The target is an ABM domain-containing protein from Streptomyces, and the sequence used here may be just one domain of it. Its binding site spans a set of helices and the neighbouring β-strands, and offers both nonpolar and charged side chains.

Target sequence: MSQMALCVRFTLRDGAGEEFDELVQEAVAAVLEHEPDTLVYACSEVEGAPNQRVFFELYADRAAFDEHGRQPHVRHFLSESKKYAEKTEIDHLRPYAGKFPSPPA

The starting design is a helical minibinder of 71 residues: NFPEDPTAAALFRRIRELVEGRSSEELRRLLRRLQEADEEEEDRIIEELGFRSPDVAFILAAMIKSALAAR

This is the structural model for those sequences.
């Protein structure tokens, strides 16, 4: 089974950036602590688009993706994010080449 | 029981087919249900639609919004 990746773009409501980013920081901390098979969970601002955030997510396999979705911190993030995001766009990605950081030891 | 979708590609294809097979009115109704749902209701909605992956509610809502904007 192969790795699975997503690109998720959030377009935020005006004025929601600080609160959304606080939720993101909480979610990332919990991903780091609890999800060893979530290989990349990288959240970025977009230059020139201050109300956008782009997440790149890389999972070891389909099981890791499903396990991510079962986590309470993920479900909390997704539920609360509805308050701040007016639009969400998701691309399912199949990695075919790249260089990725090594997991922590 | 339907078996779980074996790959991420199969899962996303099935979600896309669900969205493409419904009218705009049906999609708006489903989107409203998903937007108003708590976690327990989200689980019931995706199970009713034949999915077991917990992230499906989020993916489905995003894909419905995109499909409606394009119609």

All structures and outcomes here are computed rather than measured, with each effect judged by comparing predicted interfaces. Every mutant is made from, and compared with, the current lead, meaning the best design so far.

The first mutant combines D5Q and F58R. Binder D5, in the opening loop, makes a backbone hydrogen bond to target R62, while F58, on helix 4, rests against target V8, F10, L78, T88 and I90. Predicted binding moves downward. The mutant cannot be placed reliably on the target. A charged arginine probably suits that nonpolar patch poorly, though D5Q may share the blame.

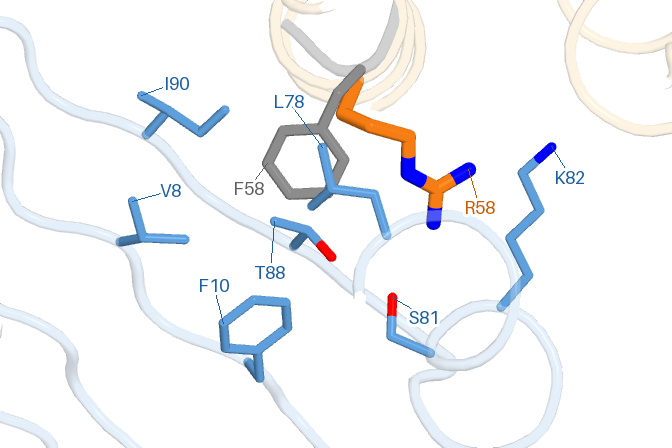
F58R laid onto the earlier pose, with the old side chain gray, the new one orange, and target residues including V8, F10, L78, T88 and I90 blue. Only one of the repeated predictions is pictured each time, with dashes for its possible hydrogen bonds; only those that persist from model to model count as bonds in the text.

F58G, on its own, removes the binder's aromatic ring from the same patch. Binding drops, according to the model, and no dependable pose emerges. Glycine leaves nothing to cover the nonpolar surface and tends to loosen helices, either of which could explain the loss.

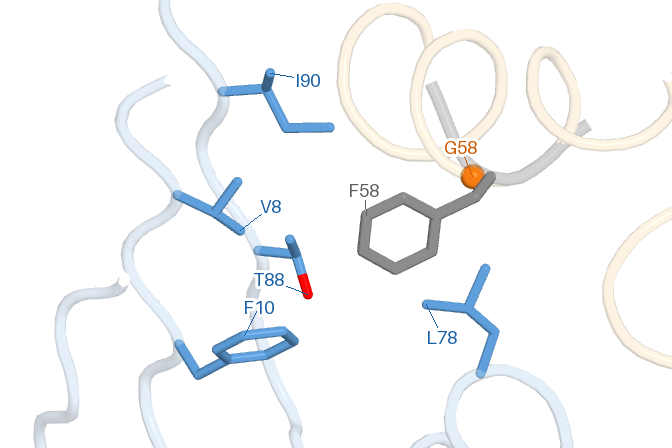
F58G laid onto the earlier pose, beside target V8, F10, L78, T88 and I90.

F12L comes paired with P54E. On binder helix 1, F12 contacts target M4, L6 and H92, and in the loop before helix 4, P54 lies against target G69 and R70. The model says the pair weakens the interface, so the starting design remains the current lead. The mutant's placement is uncertain. Leucine may cover less of the strands, or glutamate may unsettle a loop that proline holds rigid, but the two effects cannot be separated.

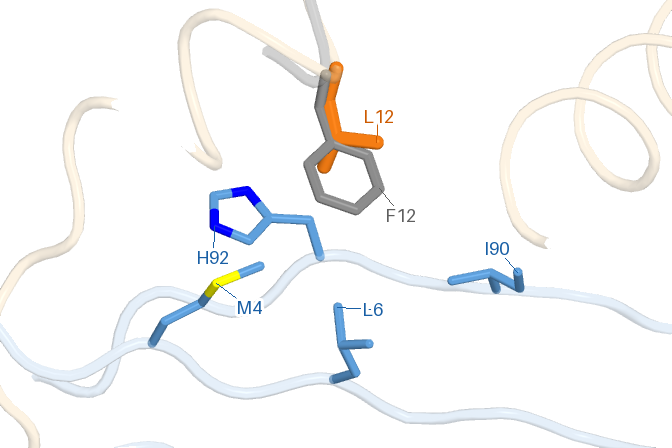
F12L laid onto the earlier pose, near target M4, L6, I90 and H92.

K65Q replaces a lysine on binder helix 4 that hydrogen-bonds to the backbone of target E86. With it installed, the design is expected to be a far superior binder, and it becomes the current lead. Q65 bonds to the backbones of both E86 and T88. An amide can donate and accept hydrogen bonds, whereas lysine only donates, so glutamine plausibly fits an exposed strand backbone better. Elsewhere, binder P54 gains contact with target R75, while F12 loses target M4 and S53 loses its bond to target D66.

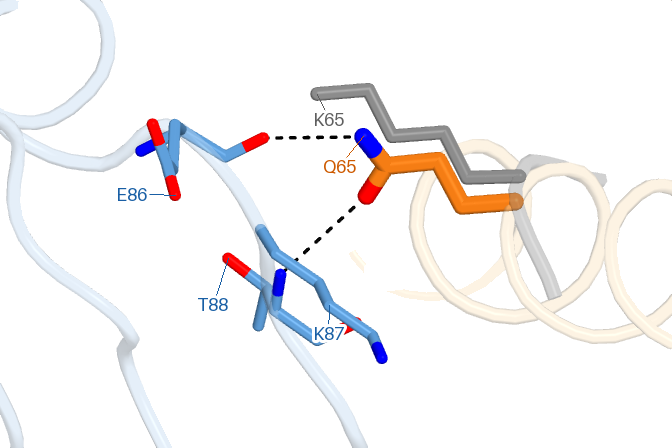
K65Q with target E86, K87 and T88.

L11Q and L34Q make two binder leucines polar. L11, on helix 1, leans on target R62, and L34, on helix 2, makes a backbone hydrogen bond to target K82. In the predictions this mutant ranks far below the current lead, and its pose is unreliable. The leucines may support the binder's own helical packing as well as the interface, but neither mutation is tested alone.

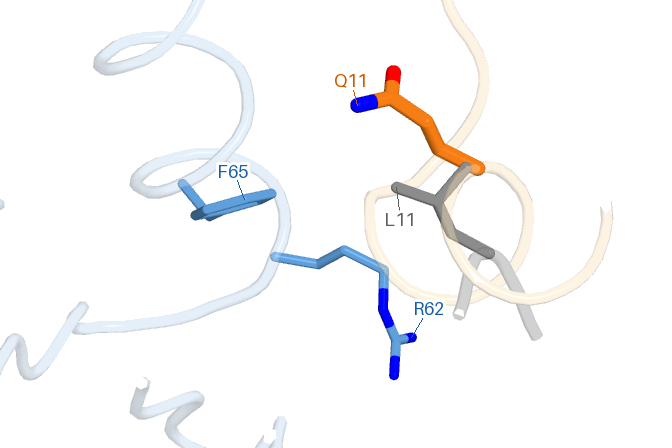
L11Q with target R62 and F65.

L11I keeps the binder residue beside target R62 nonpolar, and its partner A37V alters a loop residue that makes a backbone hydrogen bond to target K82. The direction of predicted binding is steeply downward. No trustworthy pose is available to explain it. Both new side chains branch close to the backbone, which might strain the helix or crowd the loop.

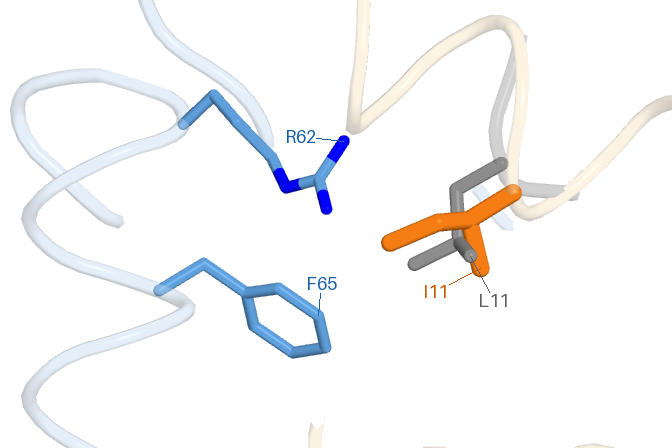
L11I laid onto the earlier pose, with target R62 and F65.

P3S changes a proline in the binder's opening loop that has no lasting contact with the target. Modelled binding holds steady, and the mutation is not kept. Serine also stays clear of the target, which probably explains the tolerance. A salt bridge appears between binder E39 and target R75 without evident benefit.

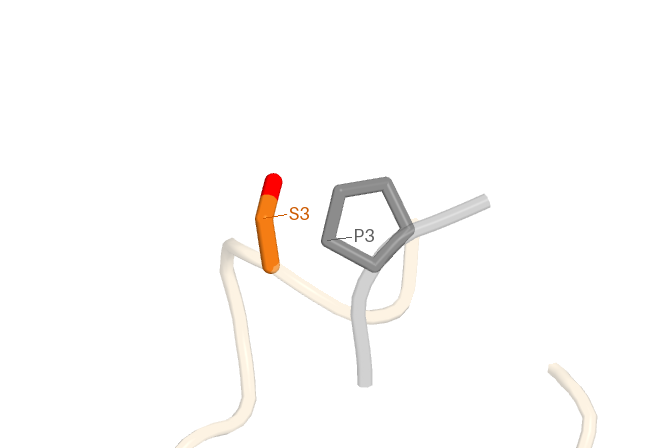
P3S, with no target residue close enough to be drawn.

F58W and S66R both fall on binder helix 4, where F58 covers the nonpolar patch and S66 only grazes target E89. The model says they greatly weaken the interface. W58 keeps target V8, L78, T88 and I90 but loses F10, while R66 gains a hydrogen bond to the backbone of target I90 and a salt bridge with D91. Tryptophan may be too bulky to seat properly, although the arginine could also be responsible. Added polar contacts do not guarantee a better design.

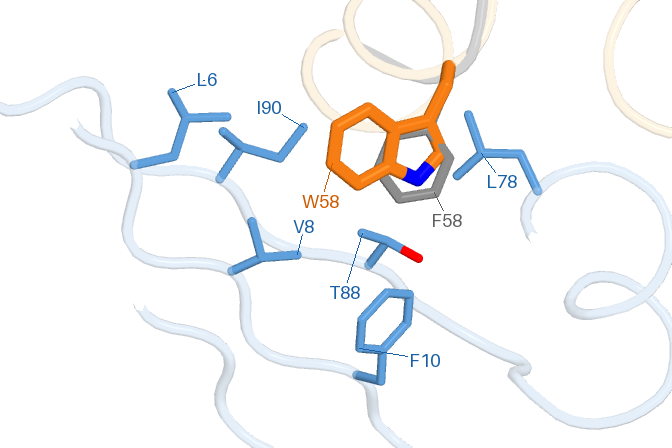
F58W among target L6, V8, F10, L78, T88 and I90.

A9M lengthens a residue on binder helix 1 that just brushes target H92. The result is predicted to be an inferior binder. M9 reaches target R94, and binder S53 regains its hydrogen bond to target D66, so the contacts do not explain the decline.

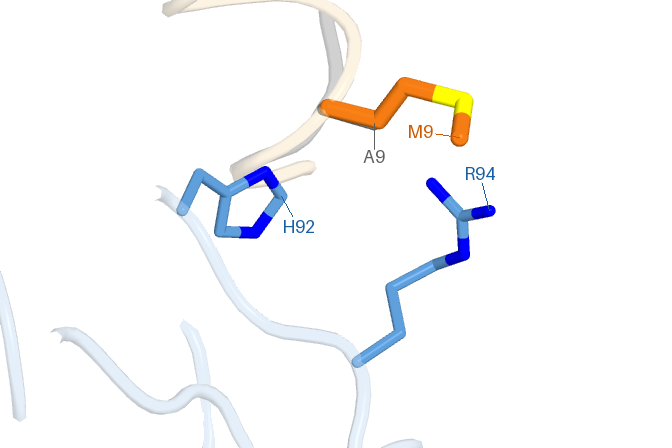
A9M with target H92 and R94.

E39P changes a glutamate on binder helix 3 that lies against target R75 and makes a backbone hydrogen bond to it. The mutant is predicted to rank above the current lead and takes its place, carrying K65Q along. P39 keeps the backbone bond and now rests on target S79. The bond from binder S53 to target D66 returns, and binder P54 loses contact with R75. Proline may steady the beginning of the helix, or the benefit may come from removing glutamate.

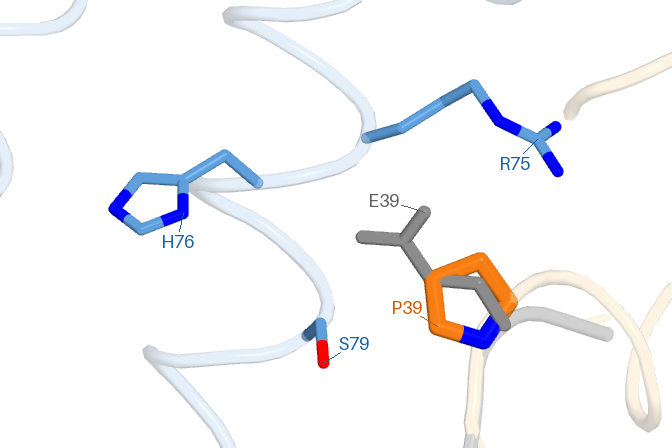
E39P with target R75, H76 and S79.

T7E puts a negative charge in the binder loop just before helix 1, where T7 makes a backbone hydrogen bond to target R62. Computed binding turns sharply downward. E7 keeps that bond and also lies against R62, but binder D5 loses its own bond to R62 and A8 parts from target H92. Binder F2 now meets target P95, Y96 and A97, suggesting that the loop has rearranged. Threonine often caps the start of a helix, and losing such a cap could be the cause.

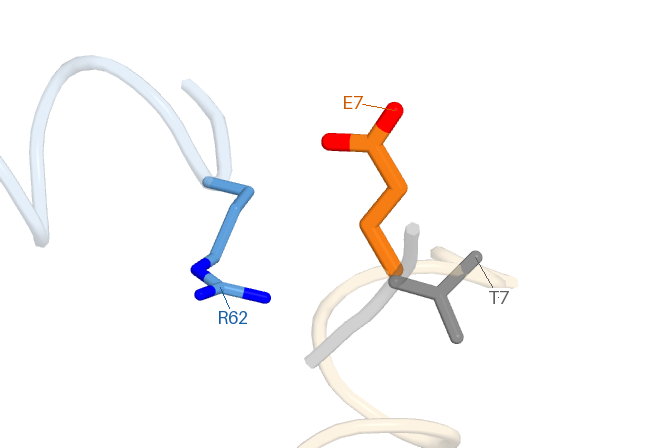
T7E beside target R62.

L11P places proline within binder helix 1, at the leucine that contacts target R62. Binding falls a long way, per the model. P11 hardly reaches R62, binder D5 and T7 both lose their backbone bonds to it, and A8 loses target M4. Proline probably distorts the helix and displaces the preceding loop. The paired mutants with glutamine or isoleucine here also fit a preference for leucine, though they do not prove it.

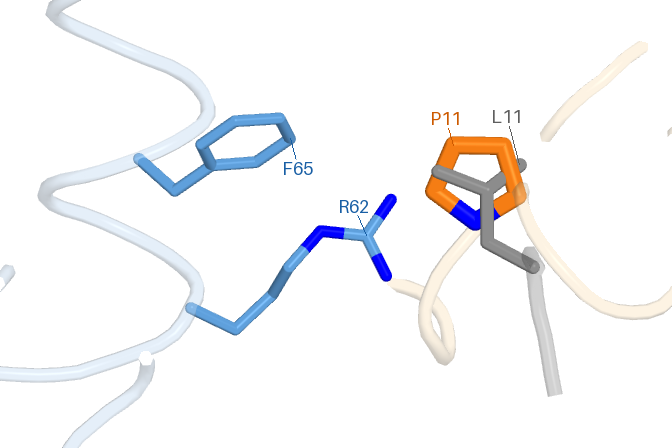
L11P with target R62 and F65.

T7Q gives an uncharged replacement to the binder threonine whose backbone bond engages target R62. The model reports a much weaker interface. Like glutamate, Q7 keeps the bond and rests on R62, while the same D5 and A8 contacts disappear. Binder F2, E4 and D5 instead touch target P95, R94 and S2, respectively. Since charged and neutral replacements behave alike, the likely problem is the loss of threonine's short, hydroxyl-bearing side chain.

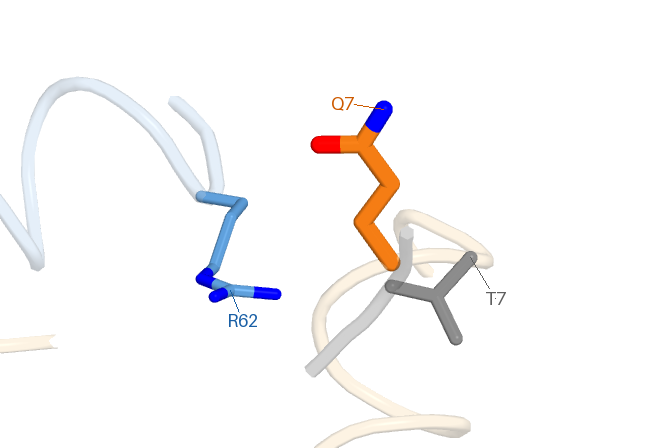
T7Q beside target R62.

L49Y alters a residue on binder helix 3 that makes no regular contact with the target. With tyrosine installed, the design is expected to be an equivalent binder, and the current lead stands. Y49 finds no steady partner on the target either, which probably accounts for the result. Binder Q65 picks up a contact with target K87 to no clear effect.

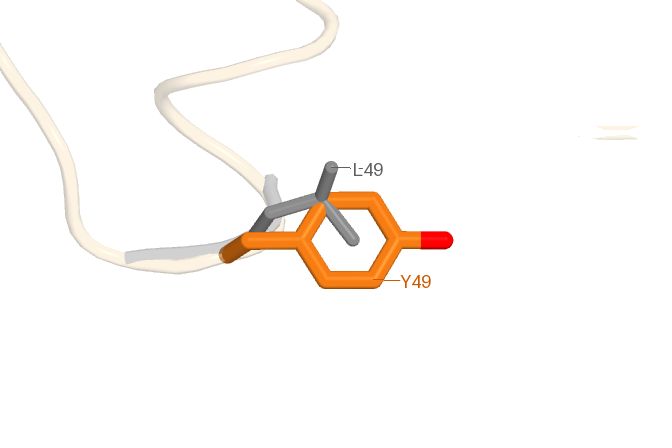
L49Y, with no target residue near enough to be shown.

D55M and A69E lie toward opposite ends of binder helix 4. D55 sits against target F65, while A69 has no consistent target contact. The mutant ranks above the current lead in predicted binding, and both mutations are carried forward. M55 contacts target F65, H68, G69 and L78, E69 forms a salt bridge with target K87, and binder Q65 also settles against K87. Flexible, nonpolar methionine plausibly suits this partly hydrophobic surface better than aspartate, and glutamate complements the lysine's charge. Either or both could supply the gain.

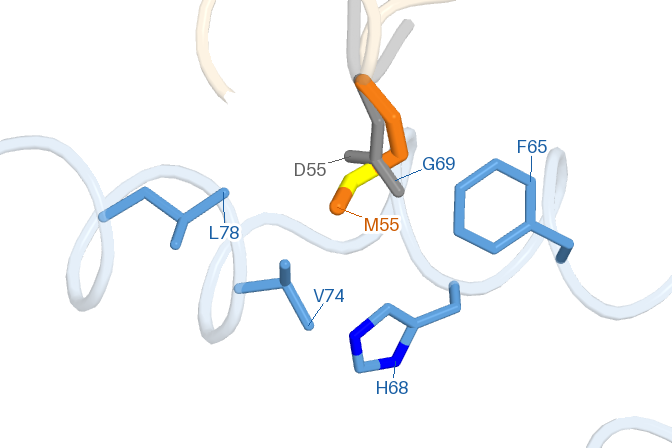
D55M among target F65, H68, G69, V74 and L78.

P39S replaces the proline on binder helix 3 that rests on target S79. Predicted binding shows no clear movement, so proline stays. S39 only skims target R75 and S79, implying that close packing here matters little. Both proline and serine suit the beginning of a helix, and the earlier gain need not depend on proline's ring.

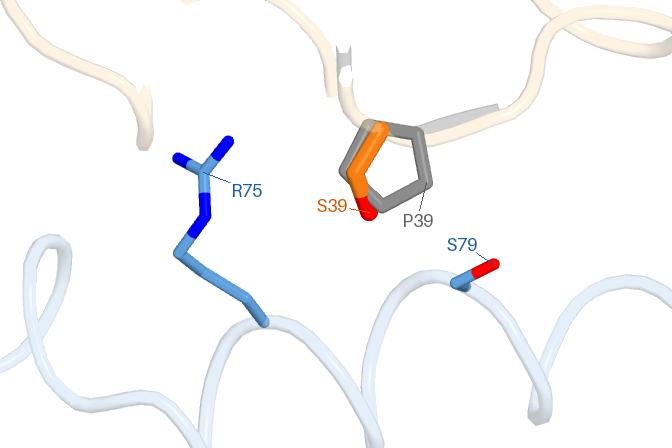
P39S with target R75 and S79.

V56E adds a charge on binder helix 4, at a valine with no persistent target contact. Modelled binding drops, and the mutation is set aside. E56 forms a salt bridge with target R62 but sits close to the negatively charged target D66. Binder E42 switches its salt bridge from target K82 to R75, A37 loses its bond to K82, and P39 leaves target S79, while binder L11 and F12 gain contacts with target F65 and I90, respectively. Repulsion and the shifted contacts probably outweigh the new attraction.

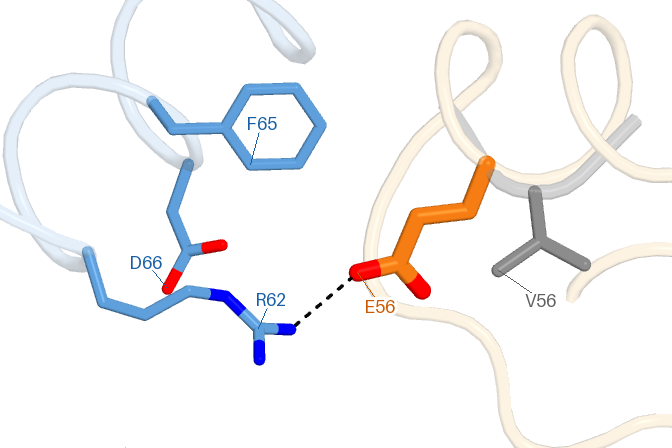
V56E with target R62, F65 and D66.

The best design overall carries E39P, D55M, K65Q and A69E. It ranks far above the start in predicted binding, and its interface is modelled with confidence.

Final sequence: NFPEDPTAAALFRRIRELVEGRSSEELRRLLRRLQEADPEEEDRIIEELGFRSPMVAFILAAMIQSALEAR

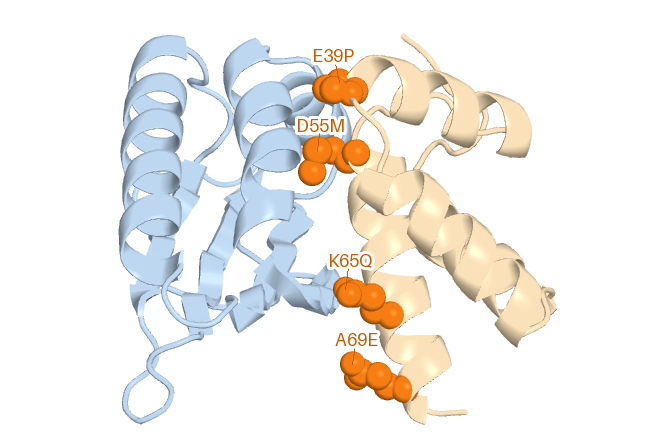
The whole final complex, with the target pale blue, the binder pale orange, and side chains that differ from the start as orange spheres.

Against this target, the predictions favor an interface built around binder helix 4. They prefer phenylalanine at position 58, over target V8, F10, L78, T88 and I90, and glutamine at 65, bonding to the strand backbone at target E86 and T88. Methionine at 55, against the target's helical surface, and glutamate at 69, opposite target K87, are favored as a pair.

Near the binder's N-terminus, the predictions favor keeping T7 and L11 beside target R62. Binder F12 and P54 also seem worth keeping, although they are only changed together. On helix 3, proline or serine serves at position 39, while the acidic E42 and D43 meet target K82 and R75 in the best model. The changes to avoid are stripping the side chain from binder position 58, long polar residues at 7, methionine at 9, proline at 11, and a negative charge at 56, close to target D66.